# Mutations in a minibinder against a DUF3224 domain-containing protein

Target, a DUF3224 domain-containing protein from Actinomycetes: MTSTTGTFTVAEFNPQPYSAQVETGLPNGYVLMRKEFSGAISGTAYTQFVFAFDEQRGGTYVAMESFTGSIDGLEGTCNIAHSATATGGDRSHELVIIVPGSGTGALAGISGTGSIVIDTDGTHHLNLDYNIAS

Starting minibinder, 88 residues: MKKKLKLLSFEELEKIMEERLKRAKGEEMKKMVLAQFVSELVKQVDKLSFEEMEKRYKKIKNPEVRRYFKLALEIIKKSKAYEKFQKR

Co-folded model of the target and the binder:
Amino acid sequence: MTSTTGTFTVAEFNPQPYSAQVETGLPNGYVLMRKEFSGAISGTAYTQFVFAFDEQRGGTYVAMESFTGSIDGLEGTCNIAHSATATGGDRSHELVIIVPGSGTGALAGISGTGSIVIDTDGTHHLNLDYNIAS
Amino acid sequence: MKKKLKLLSFEELEKIMEERLKRAKGEEMKKMVLAQFVSELVKQVDKLSFEEMEKRYKKIKNPEVRRYFKLALEIIKKSKAYEKFQKR
């Protein structure tokens, strides 16, 4: 089990013309993002991001990312799934998974978990704890 | 339970955008408000045409609300143009 970290920004944020078939108590949305990573995790991710969330009450998002780049110098691709519930600034029910079976190149056989932390200065960190099966 | 989408007047849409933008802290949250609003405008197509919304948003007095309304319409317009291109 190896721990690593990178910072990221959202370089593209493209809301989609999605229309929910059912009216619920929270506004919904669907966004396609491009993220750029720096640090020990470096490269690009393309993210499908769906949410039920409002700025006052909070809510939940679910995301599936396709990453291409380097993790601790290992170059390849993988999927990272993540979600969290945000209420009043707190994050709960967080899930961050490197999807088993998704790795290619030097990342073949990668699996793991992680977390997303936002610093007081607004910097977004992705932390991963991973294994690479042989 | 029967599916029902709430249809809103232009004035109601304007008020919703204004209220959410006022409550949004920082640009990241305003981008989320934009994403929510795009989804809301798509629901309204049977009541408010795209052309009508494009004419009326220009009359919105609050500059920030006018800007984000315009951004939402541009996003929808690009999606329709992209969709038409992909179907050729």

The site combines a nonpolar strand surface, including target F13, P15, F49, F51 and F53, with loops carrying target P17, E23 and E55. Binder helix 2 lies across this surface, while helix 1 meets target E55 and helix 4 meets target P15. All complexes here are modelled, and all binding outcomes are predicted rather than measured. Each round mutates the reference, which is the best binder so far.

## Round 1: V38I

Under V38I, predicted binding is worse. Binder V38 in helix 2 rests against target P15, and with isoleucine there the binder cannot be placed reliably. The extra methylene may crowd a close fit against the proline ring. The starting design remains the reference.

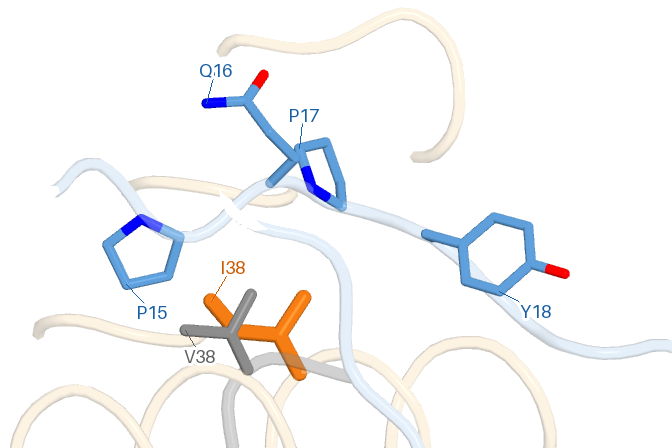
V38I near target P15 and P17, with the old side chain gray, the new one orange and target residues blue. In every panel, a dashed line is a polar contact in that particular model; the description keeps to bonds found in a majority of the models.

## Round 2: K43P

According to the structural model, K43P leaves binding essentially unaffected. Binder K43 in helix 2 forms a salt bridge with target E23, whereas proline only grazes target S19. Binder K3 also loses its packing against target Q21. The salt bridge appears dispensable, but the mutation is not kept.

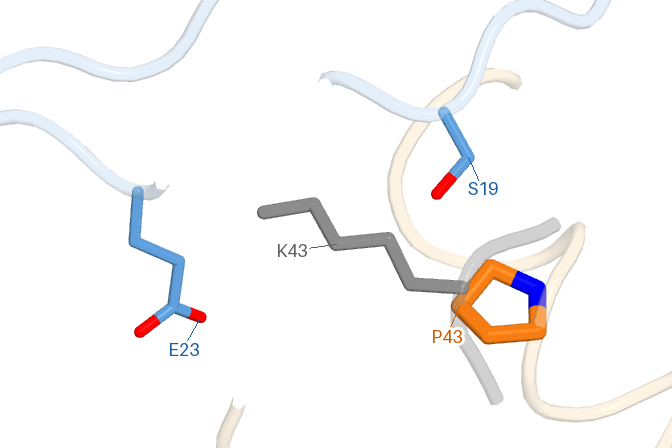
K43P with target S19 and E23.

## Round 3: K3R/A35G/V42A

The K3R/A35G/V42A variant is predicted to bind far less strongly. In the reference, binder loop residue K3 hydrogen-bonds to target Q21. In helix 2, A35 meets target F13, P15 and F51, and V42 meets target P17 and S19. The variant has no dependable pose and is dropped. Lost nonpolar packing and a helix loosened by glycine are plausible causes, though no mutation is isolated.

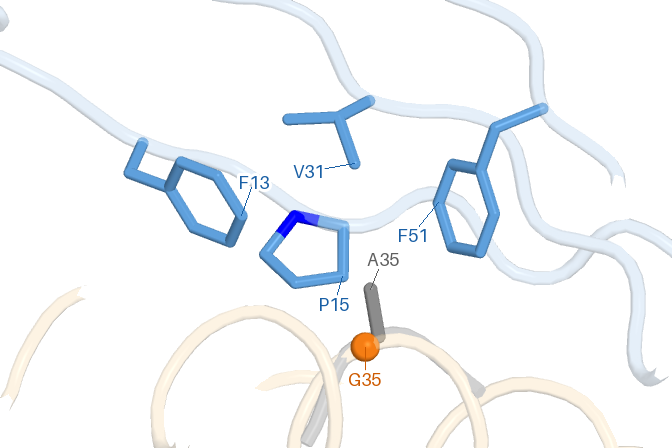
A35G, overlaid on the reference pose, with target F13, P15, V31 and F51.

## Round 4: K4R/A35E/K43R

Versus the reference, K4R/A35E/K43R is predicted to bind far worse. Binder K4, in a loop, brushes target E23, and binder K43 pairs with the same glutamate. Arginine preserves both charges, so the likelier cause is the carboxylate at position 35, facing target F13, P15 and F51. The variant's placement is too uncertain to confirm this, and it is discarded.

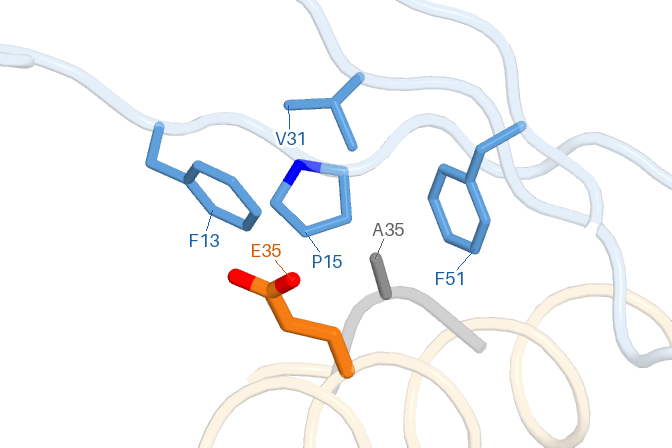
A35E, overlaid on the reference pose, with target F13, P15, V31 and F51.

## Round 5: S79R

The S79R form of the binder is expected to grip the target far less tightly. Binder S79, in a loop, sits against target P17, and the arginine variant yields no reliable complex. A long, charged side chain may not fit where serine does. The reference stands.

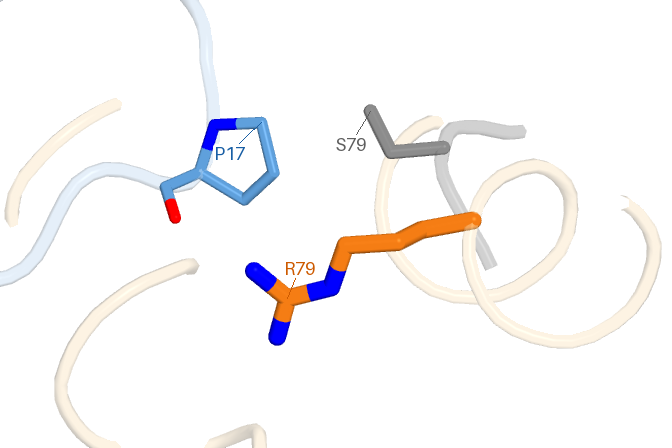
S79R, overlaid on the reference pose, with target P17.

## Round 6: L5W/R20Y/R23K

Relative to the reference, L5W/R20Y/R23K makes the modelled interaction weaker. Binder loop residue L5 skims target A20 through E23. In helix 1, R20 lies against target P27 and E55, and R23 forms a salt bridge with target E55. Added aromatic bulk or lost positive charge could be responsible, but the new contacts are unresolved. The set is not kept.

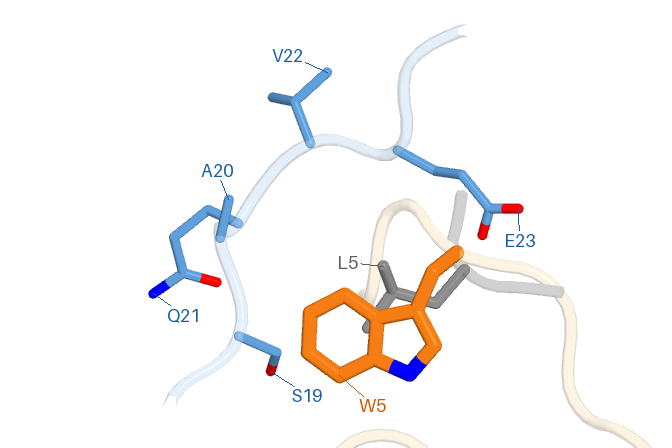
L5W beside target residues S19 through E23.

## Round 7: R23K/A24V/E28Y

Under R23K/A24V/E28Y, computed binding is about the same. Lysine at binder position 23 gives up the salt bridge to target E55, while V24 in the adjoining loop packs against that glutamate. In helix 2, Y28 exchanges a faint contact with target H124 for packing against target F13. Binder M32 also reaches target F13, but binder K3 and M29 lose packing against target Q21 and E55, respectively. Gains and losses may cancel, and the reference is unchanged.

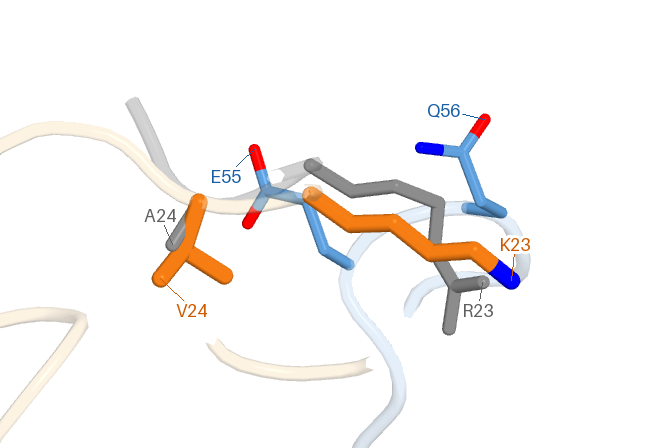
R23K and A24V with target E55 and Q56.

## Round 8: A35F

According to the structural model, A35F greatly decreases binding. The alanine methyl fits among target F13, P15 and F51, and the phenylalanine variant finds no convincing pose. Although these neighbours are nonpolar, they probably leave too little room for a ring. Alanine stays.

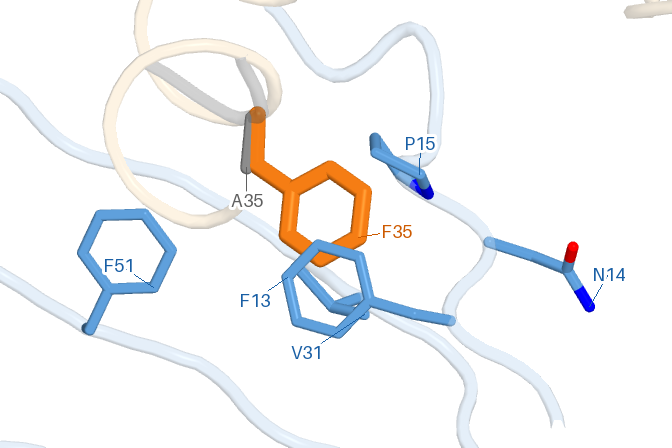
A35F, overlaid on the reference pose, with target F13, P15, V31 and F51.

## Round 9: V42R

The V42R variant is expected to bind less strongly. Binder V42 contacts target P17 and S19, and its replacement leaves the binding mode uncertain. A compact nonpolar group seems to suit this target loop better than a flexible, charged one. Valine is retained.

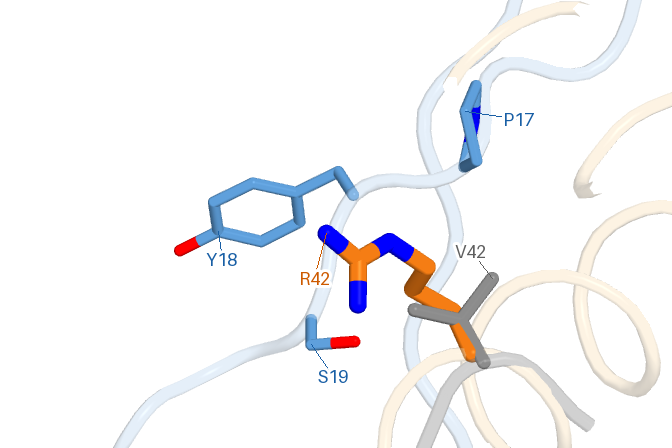
V42R with target P17, Y18 and S19.

## Round 10: L34W

Versus the reference, L34W is predicted to bind better. Binder L34 in helix 2 makes no consistent target contact, whereas tryptophan reaches target F13 and P15. Its broad indole ring likely covers nonpolar surface that leucine misses.

Binder R20 also gains a salt bridge to target E55, and binder R23 and Q36 gain hydrogen bonds to target Q56 and the target P27 backbone, respectively. Binder K43 loses its salt bridge, and binder K3 its packing against target Q21. The variant becomes the reference.

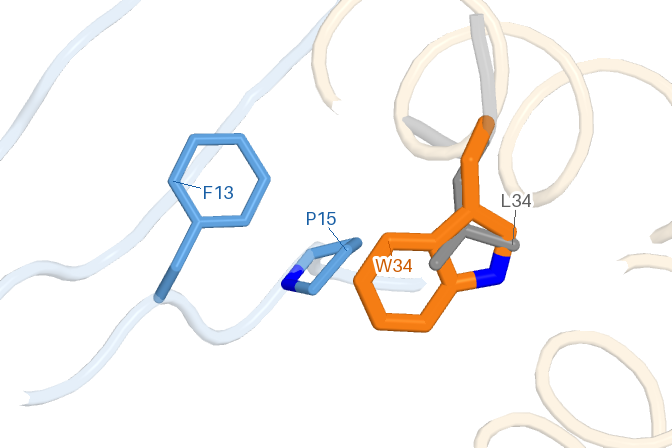
L34W with target F13 and P15.

## Round 11: V38A

The V38A form is expected to hold the target far less tightly. Alanine removes the branches with which binder V38 meets target P15, and no trustworthy pose emerges. Together with V38I, this suggests a narrow size preference centred on valine, which stays.

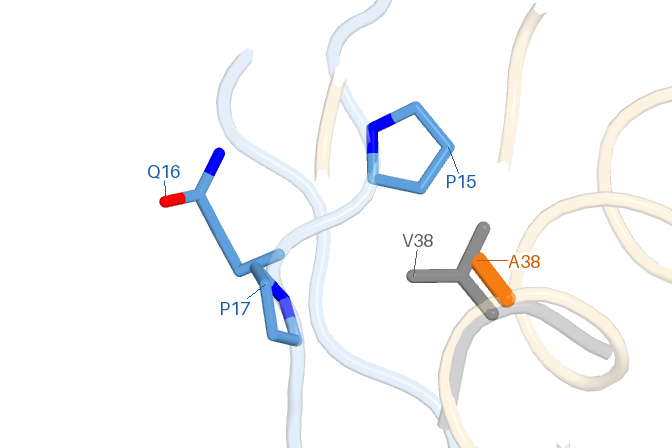
V38A with target P15, Q16 and P17.

## Round 12: Q36I

Relative to the reference, Q36I makes the computed interaction stronger. Binder Q36 in helix 2 hydrogen-bonds to the backbone of target P27 and F53. Isoleucine forfeits those bonds but keeps packing against target P27 and F51 and reaches target D54. Binder V33 now meets target E55, binder S39 hydrogen-bonds to the target N28 backbone, and binder K43 regains its salt bridge.

A nonpolar side chain costs less to remove from water and may seat the helix better here. Q36I joins L34W in the reference.

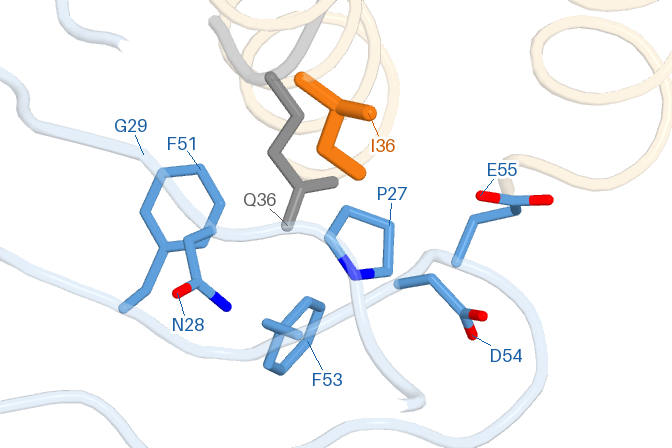
Q36I with target P27, N28, F51, F53 and D54.

## Round 13: R20W/R23K/A24Y

Under R20W/R23K/A24Y, predicted binding is far worse. Binder R20 and R23 both form salt bridges with target E55, which binder A24 lightly touches, and R23 also hydrogen-bonds to target Q56. The variant cannot be positioned with confidence and is dropped. Bulky aromatics may disrupt this polar network, although the individual effects are not separable.

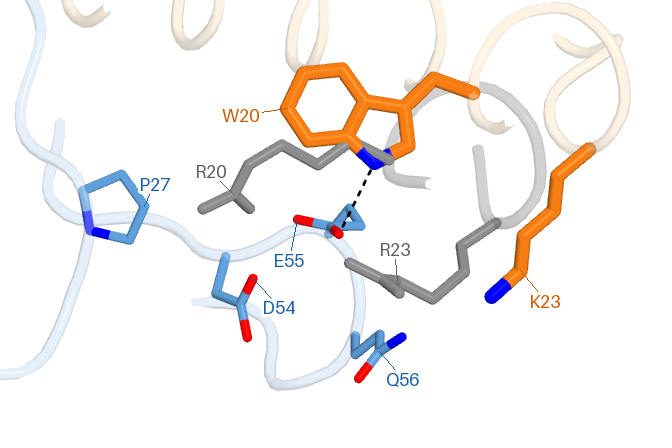
R20W and R23K with target P27, D54, E55 and Q56.

## Round 14: E28N/M29V/M32V

In the model, E28N/M29V/M32V decreases binding. Along binder helix 2, position 28 loses its hydrogen bond to target H124, position 29 loses target F53, and position 32 loses target F49. Binder I36 also parts from target D54. All the new side chains are shorter, so reduced reach is a plausible shared cause. None is carried forward.

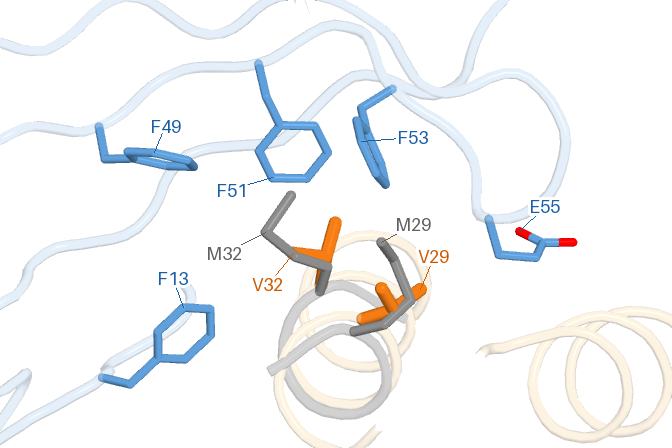
M29V and M32V with target F49, F51, F53 and E55.

## Round 15: K4N/L5V/A81V

The K4N/L5V/A81V variant is predicted to bind more strongly. Binder K4 has no stable contact in the reference, whereas N4 packs against target E23 and hydrogen-bonds to its backbone. Binder position 5 eases from packing against that glutamate to a light touch, and V81 in helix 5 just reaches target P17. The new hydrogen bond may explain the gain, but K4N is not tested alone. The whole set enters the reference.

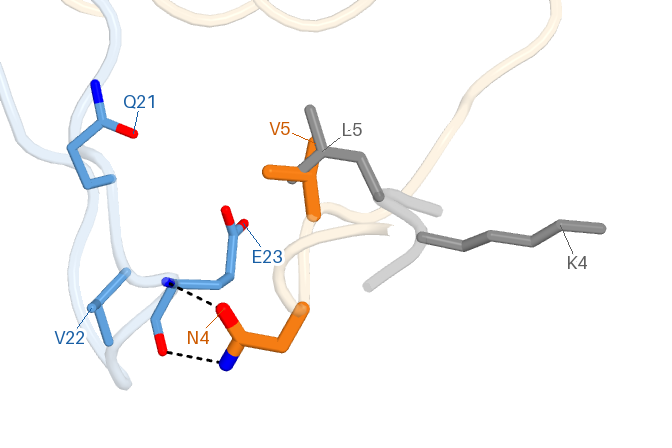
K4N and L5V with target Q21, V22 and E23, the earlier binder overlaid on the new pose.

## Round 16: I75S

Versus the reference, I75S is predicted to bind worse. Binder I75 in helix 4 spans target P15 and P17, while serine only grazes target P15. Binder N4 also loses its hydrogen bond, and binder A35 its contact with target F13. A small polar group likely covers the prolines poorly. Isoleucine stays.

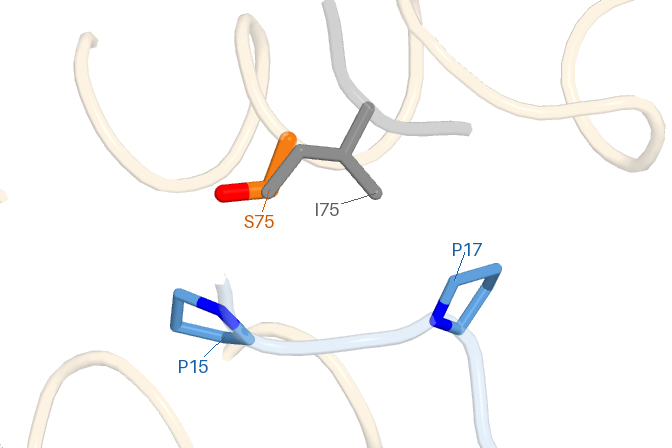
I75S with target P15 and P17.

## Round 17: K3R/M17L/I75S

The K3R/M17L/I75S form is expected to grip the target less tightly. Binder R3 trades a slight contact with target Q21 for a hydrogen bond to target S19, and binder position 17 in helix 1 has no lasting contact before or after. The losses seen with I75S recur, and binder N4 also stops packing against target E23. I75S is the likely cause, given its effect alone. The set is not kept.

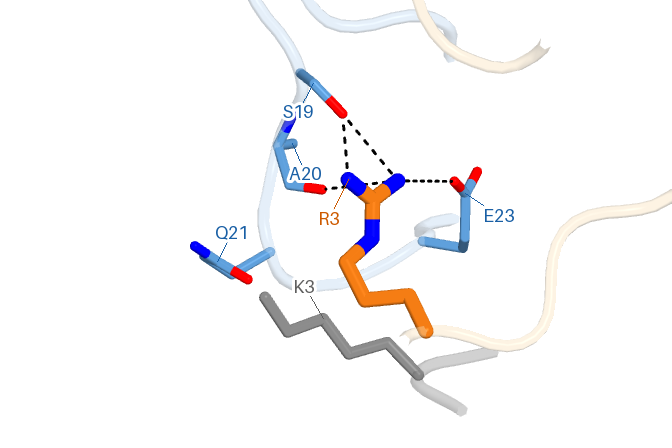
K3R with target S19, A20, Q21 and E23.

## The resulting design: K4N/L5V/L34W/Q36I/A81V

The best design carries the mutations from rounds 10, 12 and 15. Its interface is modelled with confidence, and it is predicted to bind far better than the starting design.

Final sequence: MKKNVKLLSFEELEKIMEERLKRAKGEEMKKMVWAIFVSELVKQVDKLSFEEMEKRYKKIKNPEVRRYFKLALEIIKKSKVYEKFQKR

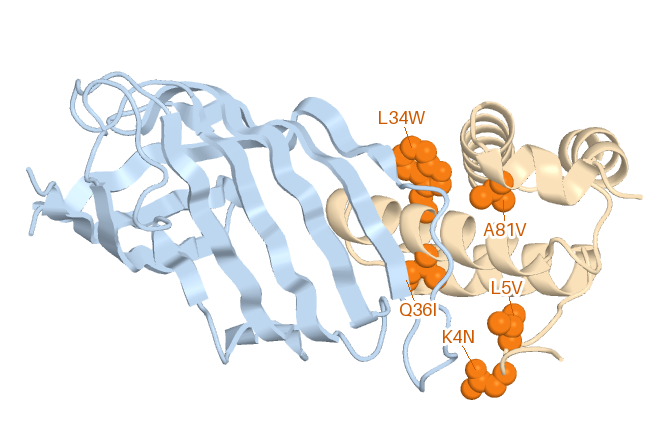
The final complex, with the target pale blue, the binder pale orange and the mutated side chains as orange spheres.

The predictions favor a closely fitted nonpolar face on binder helix 2. This means a large aromatic at position 34 over target F13 and P15, alanine at 35, isoleucine at 36 against target P27 and F51, and valines at 38 and 42. Binder I75 extends this face across the target prolines, and the long side chains of binder E28, M29 and M32 are favored as a group.

At the edges, the favored design keeps binder R20 and R23 beside target E55 and places binder N4 at the target E23 backbone, although this evidence comes from combined mutations. The predictions argue against bulk at binder position 35, and possibly glycine or charge there. They also disfavor enlarging or shrinking binder V38, arginine at 42 or 79, and serine at 75.